The target is a ferredoxin from the Terrabacteria group, with the sequence: MKTLEELKKLRDESLKKMTMRHVKDGFRIQVGMGTCGIASGARPILNAFLEQVEFHDLKNVTVTQVGCMGECAYEPMAELIDESGQSYIYCSLTIPMVREIVDKHIINHQPVHRYLLANRKGA

The starting binder is a nanobody (VHH), numbered sequentially along its chain: QLQLVESGGGLVQAGGSLRLSCTASGSTSIMGWFRQGPGKEREFVAYILGRIEDTYYADSVKGRFTISRDNAKNTLYLQMNSLKSEDTAVYYCAAPYWDGDRYRKVWGKGTRVTVSS

Modelled complex:
């Protein structure tokens, strides 16, 4: 017999899988809000994304919080998932970088490659 | 509770200049201008980030309009040069505001700009 918490966990996991596989037209932005992220300034980054989305009326863009992304040296971090399901992980974010990402990648569909974790991680 | 009040609109001949102002009742990190021409949808004009001079313009106004900000006065400016008839619109100041639950875009009442040929 499954406990109430076990059933709730299975429901939440199922919703995550549906959301990740069925991203609606547009982008999903996931900001890392684990302990390392918060200590390195993730809250201002989350707020900057929310402000940009609201200011530009980006109705097809969602912004959510996720837990630790596992790369404390590269926090604050955010994952951007486009309509095809392709993932882009941005790292060492500042508020000016958020503006550029929204303008170039989200509005104009041009990833900002120099800000990507894959291009900045030295290990 | 954020309030935005625009001023500086008026009638001007093509090729002329106007300076719009928007005074905010409180501090914001992003402020910008939108406009709505006759029979058209509201469209983006320009914005500026808070305490940094990071500005962004619609292509239709780039090189002719300059956005600036006086943070001490909570006032946003739009200097409009080389005005064209297609710049005729009601110009609105806008800023995102945290209402306690979510960011909501707050609008001013608008100021009318008419460019005559």
């Amino acid at each position: 017999m499954k406990t109430l918490e076990e059933l709730k966990k299975l429901r939440d996991e199922s919703l995550k899988k549906m959301t990740m596989r069925h991203v609606k037209d547009g982008f999903r932005i996931q900001v890392g809000m684990g302990t390392c992220g918060i200590a390195s300034g993730a809250r201002p980054i989350l707020n900057a994304f929310l402000e940009q989305v609201e200011f530009h009326d980006l109705k097809n863009v969602t912004v959510t919080q996720v837990g630790c992304m596992g790369e404390c040296a590269y926090e604050p971090m955010a994952e951007l998932i486009d309509e095809s399901g392709q993932s882009y992980i941005y790292c060492s974010l500042t508020i000016p970088m958020v503006r550029e990402i929204v303008d170039k990648h989200i509005i104009n569909h041009q990833p900002v490659h120099r800000y990507l974790l894959a291009n900045r991680k030295g290990a | 509770q954020l309030q935005l009040v625009e001023s500086g609109g008026g009638l001007v001949q093509a090729g002329g200049s106007l300076r719009l102002s928007c005074t905010a009742s409180g501090s914001t990190s992003i402020m910008g201008w939108f406009r709505q021409g006759p029979g058209k949808e509201r469209e983006f004009v320009a914005y500026i980030l808070g305490r940094i001079e990071d500005t962004y313009y619609a292509d239709s106004v780039k090189g002719r309009f300059t956005i600036s900000r006086d943070n001490a006065k909570n006032t946003l400016y739009l200097q409009m040069n080389s005005l064209k008839s297609e710049d005729t619109a009601v110009y609105y100041c806008a800023a995102p505001y945290w209402d306690g639950d979510r960011y909501r875009k707050v609008w001013g009442k608008g100021t009318r700009v008419t460019v005559s040929s």

All structures and binding changes described here come from a computational model that evaluates predicted interfaces, and none is measured.

The first variant carries K105W, in the binder's third complementarity-determining region (CDR3). Lys105 lies against the target's Glu54 and Phe55, makes backbone-mediated hydrogen bonds with both, and forms a salt bridge with the target's Asp57. The swap is predicted to impair binding, so lysine stays. The model cannot place the variant on the target with confidence, but a bulky, neutral indole is probably a poor substitute for a flexible chain whose positive tip reaches an acidic residue.

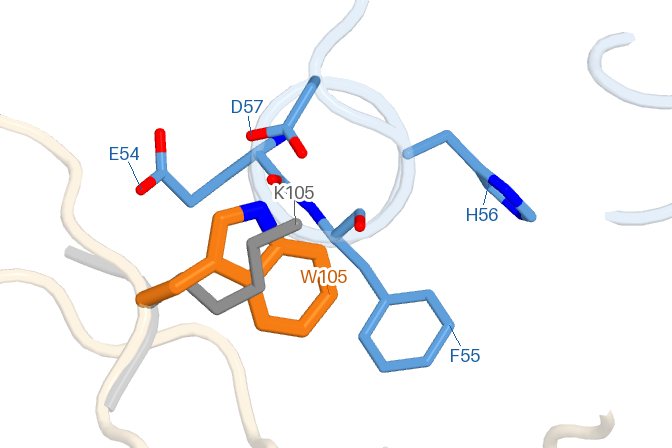
K105W overlaid on the earlier pose near target Glu54, Phe55, His56 and Asp57, with the old side chain gray, the new one orange and target residues blue. Only one of the repeated predictions is pictured each time, with dashes for its possible hydrogen bonds; some don't hold up in repeat predictions, and the text doesn't count them.

Y103N, also in CDR3, replaces a tyrosine that covers Asn47, Leu50, Glu51 and Glu54 on a target helix and hydrogen-bonds to Glu51. The calculation disfavors this variant, and the starting design stands. No reliable pose is available to inspect. A short, polar amide presumably offers too little nonpolar surface to Leu50 and the methylene groups of the two glutamates.

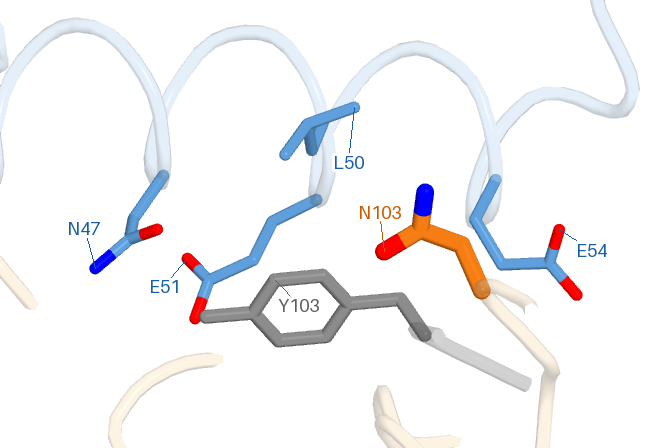
Y103N overlaid on the earlier pose, with target Asn47, Leu50, Glu51 and Glu54.

Near the start of CDR3, the binder's Pro96 rests against the target's Glu51, and P96H exchanges it for histidine. The result is inferior by the score and is set aside. Its binding geometry is uncertain, so it is only an inference that a larger, polar ring fits badly here.

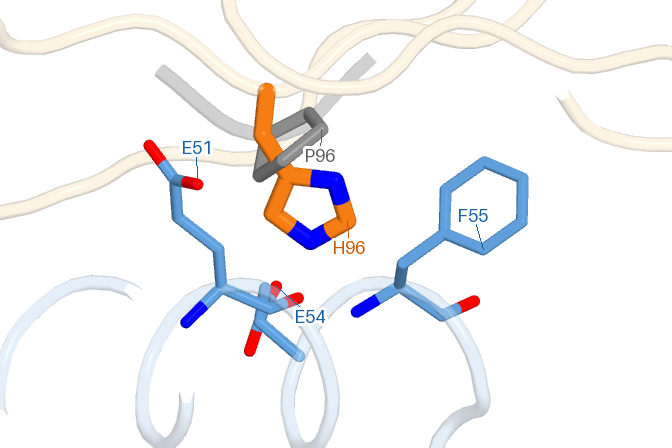
P96H overlaid on the earlier pose, with target Glu51, Glu54 and Phe55.

In CDR1, S29H alters a serine that hydrogen-bonds to the target's Glu51. This swap is predicted to destabilize the complex, and serine is retained. Again the model settles on no dependable arrangement. Histidine can also donate a hydrogen bond, but its ring may be too large to do so from where the small hydroxyl sits.

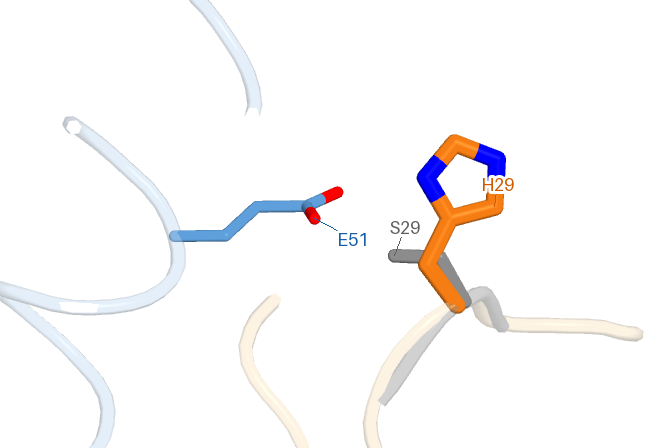
S29H overlaid on the earlier pose, beside target Glu51.

Y103P returns to the binder's Tyr103, with its contacts to target Asn47, Leu50, Glu51 and Glu54 and its hydrogen bond to Glu51. Proline is favored by the calculation, and this variant becomes the best design so far. Pro103 still touches Leu50, Glu51 and Glu54, while the binder's Trp98 now settles against Asn47 and Leu50 and hydrogen-bonds to Glu51. A compact nonpolar residue seems to preserve the local packing, as asparagine may not, while letting the tryptophan take over part of the tyrosine's role.

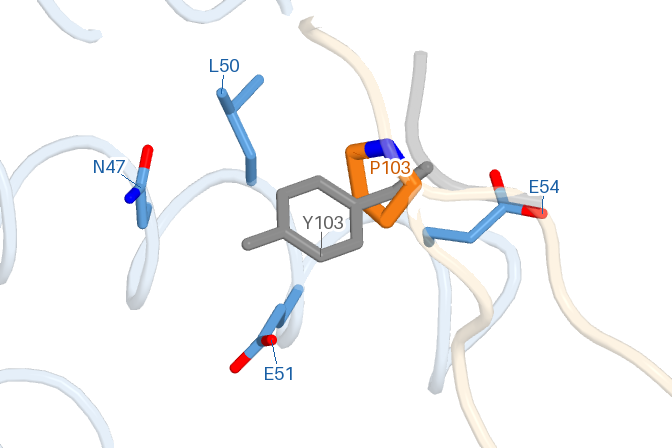
Y103P with target Asn47, Leu50, Glu51 and Glu54.

With Pro103 in place, P96V changes the binder proline that leans on the target's Glu51. The swap is predicted to improve binding by a large margin and is carried forward. Val96 keeps that contact and also reaches the target's Glu54 and Phe55. Its short, branched hydrocarbon side chain probably fills space against the helix that proline leaves open, without the bulk or polarity of histidine.

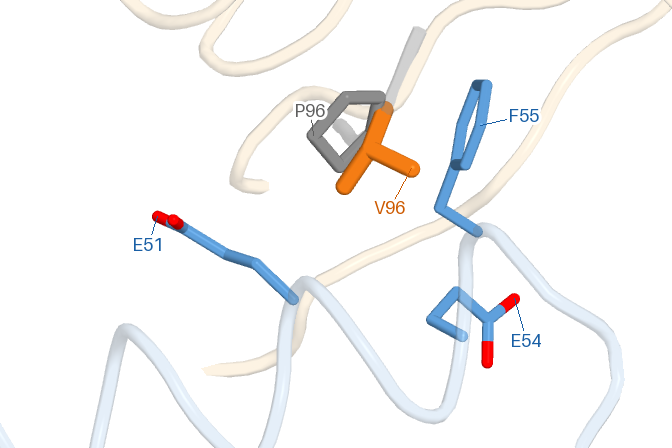
P96V with target Glu51, Glu54 and Phe55.

R51S shortens a CDR2 arginine that has no persistent contact with the target. The score is essentially unchanged, and the best design so far keeps arginine. Serine finds no partner either, which suggests that this side chain matters little to the interface. The contact between binder Val96 and target Glu54 drops out at no evident cost.

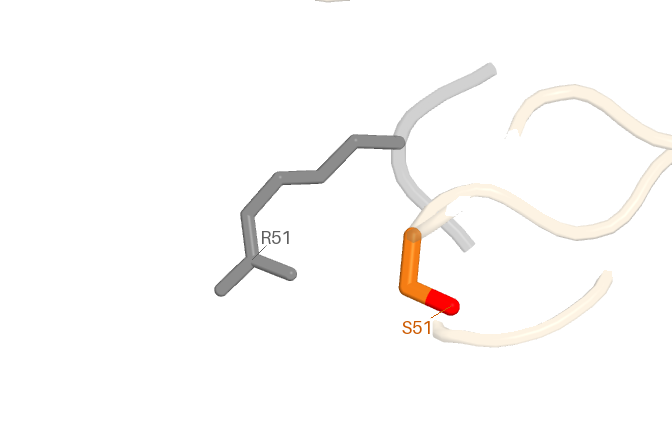
R51S, with the earlier binder superimposed on the new pose.

The binder's Arg104 only grazes the target's Glu54, and R104K trades it for the other strongly basic residue. The exchange is predicted to be tolerated, but it brings no gain and is not adopted. Lysine makes the same marginal contact, as might be expected of a similar side chain at the interface's edge.

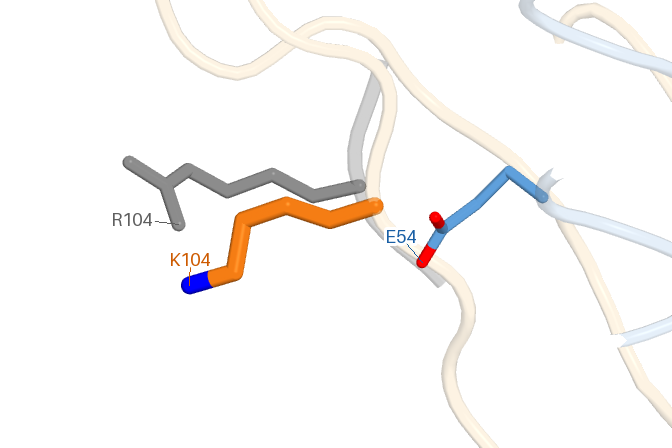
R104K beside target Glu54.

At the end of CDR1, M31V replaces a methionine that brushes the target's Phe55. The calculation has no clear preference, so Met31 remains. Valine makes no lasting contact with the target, implying that the methionine's light touch contributes little.

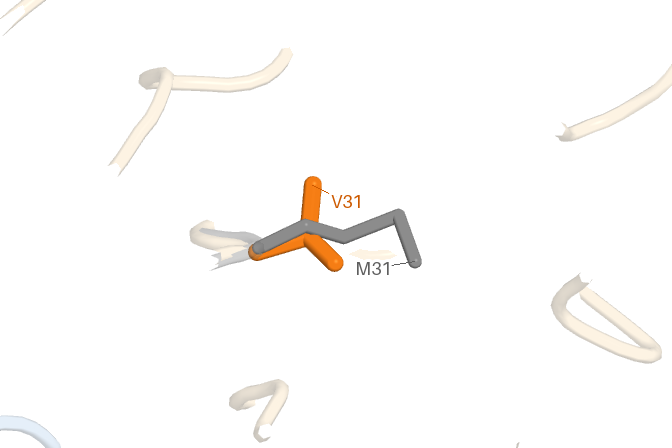
M31V, with the earlier binder superimposed on the new pose.

V96M puts a longer side chain where the binder's Val96 meets target Glu51, Glu54 and Phe55. Relative to the best design so far, it is predicted to be damaging, and valine is kept. Methionine touches the same residues, but the binder's Lys105 loses both its packing and its backbone hydrogen bond with Glu54. The extra length probably nudges the neighboring part of CDR3 away from the helix, so size appears to matter here along with hydrophobicity.

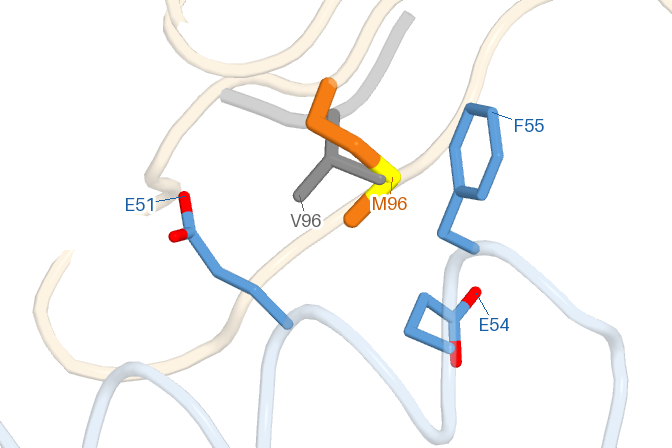
V96M with target Glu51, Glu54 and Phe55.

R51E reverses the charge of the binder's Arg51, which has no regular partner on the target. Predicted binding stays about level, and the swap is not taken up. The new glutamate also remains unengaged. Since positive, neutral and negative residues fare alike, charge at this position seems unimportant.

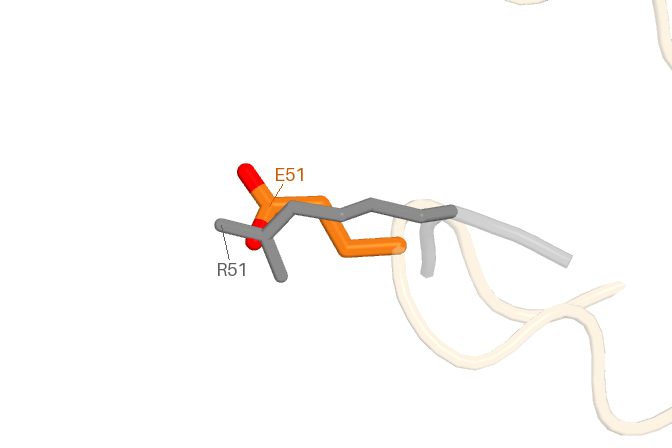
Close-up of R51E in the binder.

P103V changes the binder's Pro103, which in the best design so far sits against target Leu50 and Glu54. The two designs are comparable by the score, and proline stays. Val103 contacts both residues as well as target Glu51. The binder's Lys105 gains packing against target Asp57 but loses its backbone hydrogen bond to Glu54, and the salt bridge from binder Asp54 to target Arg99 disappears. That valine can stand in suggests that the position calls for a compact nonpolar group more than for proline's particular backbone constraint.

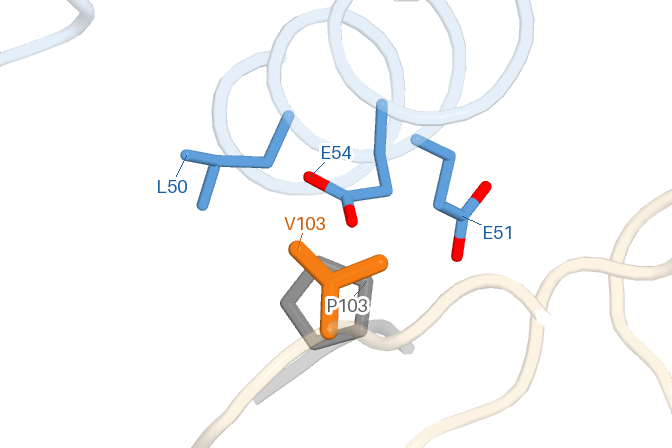
P103V with target Leu50, Glu51 and Glu54.

In the middle of CDR3, W98N replaces the tryptophan that lies across target Asn47, Leu50 and Glu51 and hydrogen-bonds to the last of these. The variant is disfavored by the calculation, leaving Trp98 in place. Asparagine holds no stable contact with the target. Although its amide can donate a hydrogen bond, it likely lacks the reach and broad surface of the indole.

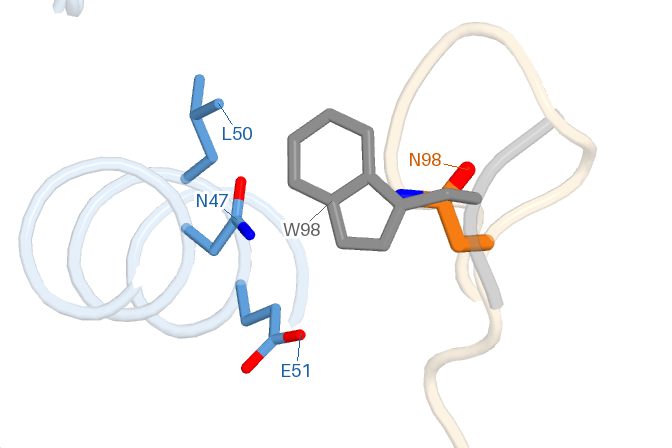
W98N with target Asn47, Leu50 and Glu51.

D54G removes the side chain of the binder's Asp54, a CDR2 residue that forms a salt bridge with the target's Arg99. The swap is predicted to be neutral and is not carried forward. Glycine makes no sustained contact, but binder Ile30 now meets target Gln52, and binder Ile52 meets target Ile95. This packing may offset the lost charge pair, or the salt bridge may be worth little to begin with.

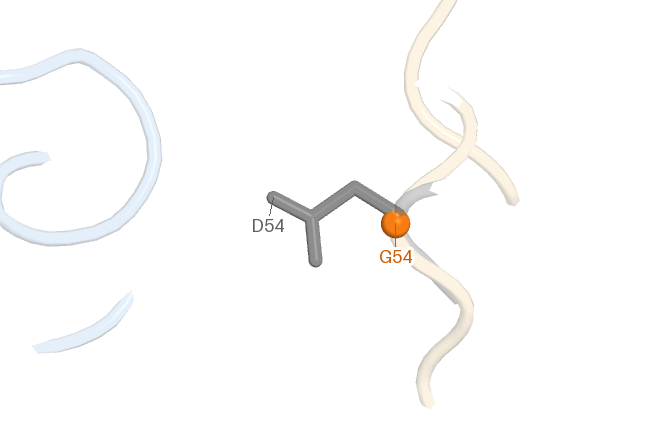
D54G, with the earlier binder superimposed on the new pose.

S29D introduces an acid at the binder's Ser29, which in the best design so far only lightly touches the target's Glu51. The change is predicted to impair binding, so serine again remains. Asp29 sits close to the Glu51 carboxylate, and repulsion between like charges is the likely cause. A new contact between binder Tyr47 and target Gln52 apparently does not compensate. Together with S29H, this points to a small, uncharged residue here.

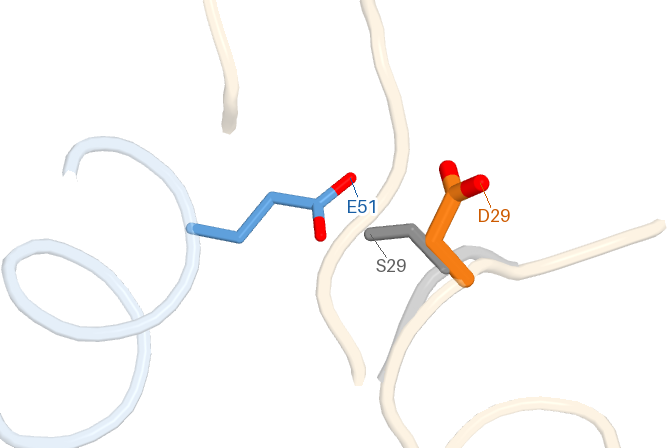
S29D beside target Glu51, with the earlier binder superimposed on the new pose.

G50V adds a branched side chain at the binder's Gly50, a CDR2 residue with no consistent target contact. The swap is predicted to stabilize the complex and is kept. Val50 does not itself engage the target, but binder Ile52 now lies against the target's Ile95 and Pro96. Meanwhile, binder Phe44 parts from target Phe55, binder Tyr47 from target His56, and binder Asp54 loses its salt bridge to target Arg99. Valine may restrict the loop to a shape that presents Ile52, although these mixed changes do not by themselves explain the result.

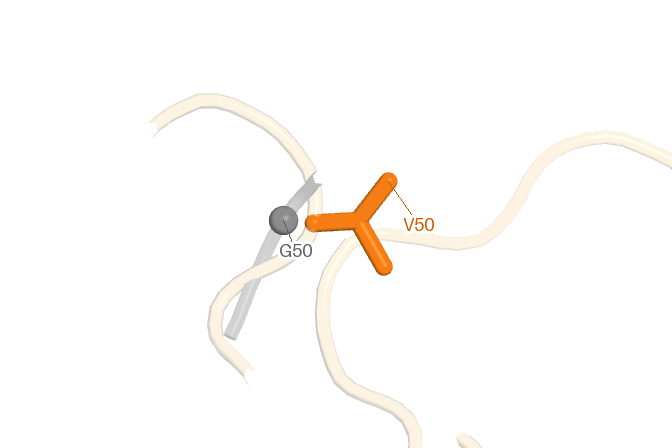
Close-up of G50V in the binder.

The best design overall combines G50V, P96V and Y103P. It is far superior to the starting design by the score, and its interface is modelled with confidence. Its sequence is: QLQLVESGGGLVQAGGSLRLSCTASGSTSIMGWFRQGPGKEREFVAYILVRIEDTYYADSVKGRFTISRDNAKNTLYLQMNSLKSEDTAVYYCAAVYWDGDRPRKVWGKGTRVTVSS

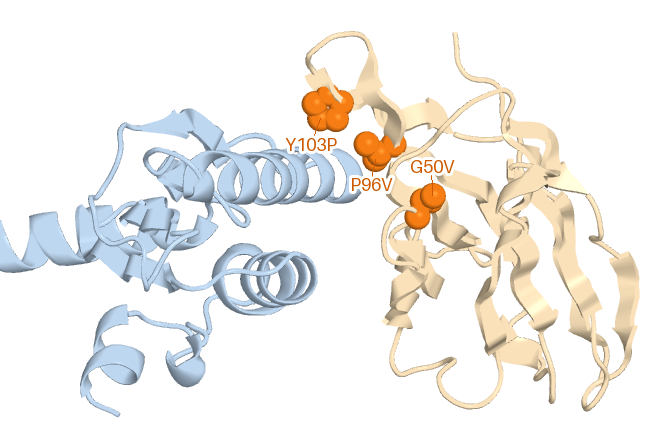
The final complex, with the target pale blue, the binder pale orange and the side chains changed by G50V, P96V and Y103P as orange spheres.

Against this target, the predictions favor a binder whose CDR3 fits closely along the helical face formed by target Asn47, Leu50, Glu51, Glu54 and Phe55. On the binder, that means valine at 96, a compact nonpolar residue such as proline or valine at 103, tryptophan at 98 for both packing and a hydrogen bond, and lysine at 105 near the target's Glu54 and Asp57. Binder position 29 is best left small and neutral, with serine able to hydrogen-bond to target Glu51.

Around this core, the binder's Ile30, Phe34 and Tyr47 surround target Phe55, its Tyr47 and Tyr56 meet target Arg99, and its Ile52 reaches target Ile95 and Pro96, though no swap tests these binder residues directly. Valine is favored over glycine at binder position 50, probably through an indirect effect, while the swaps tried at 31, 51, 54 and 104 make little difference. The predictions argue against long or polar side chains at 96, a short polar residue at 98 or 103, a bulky aromatic in place of Lys105, and either a ring or a negative charge at 29.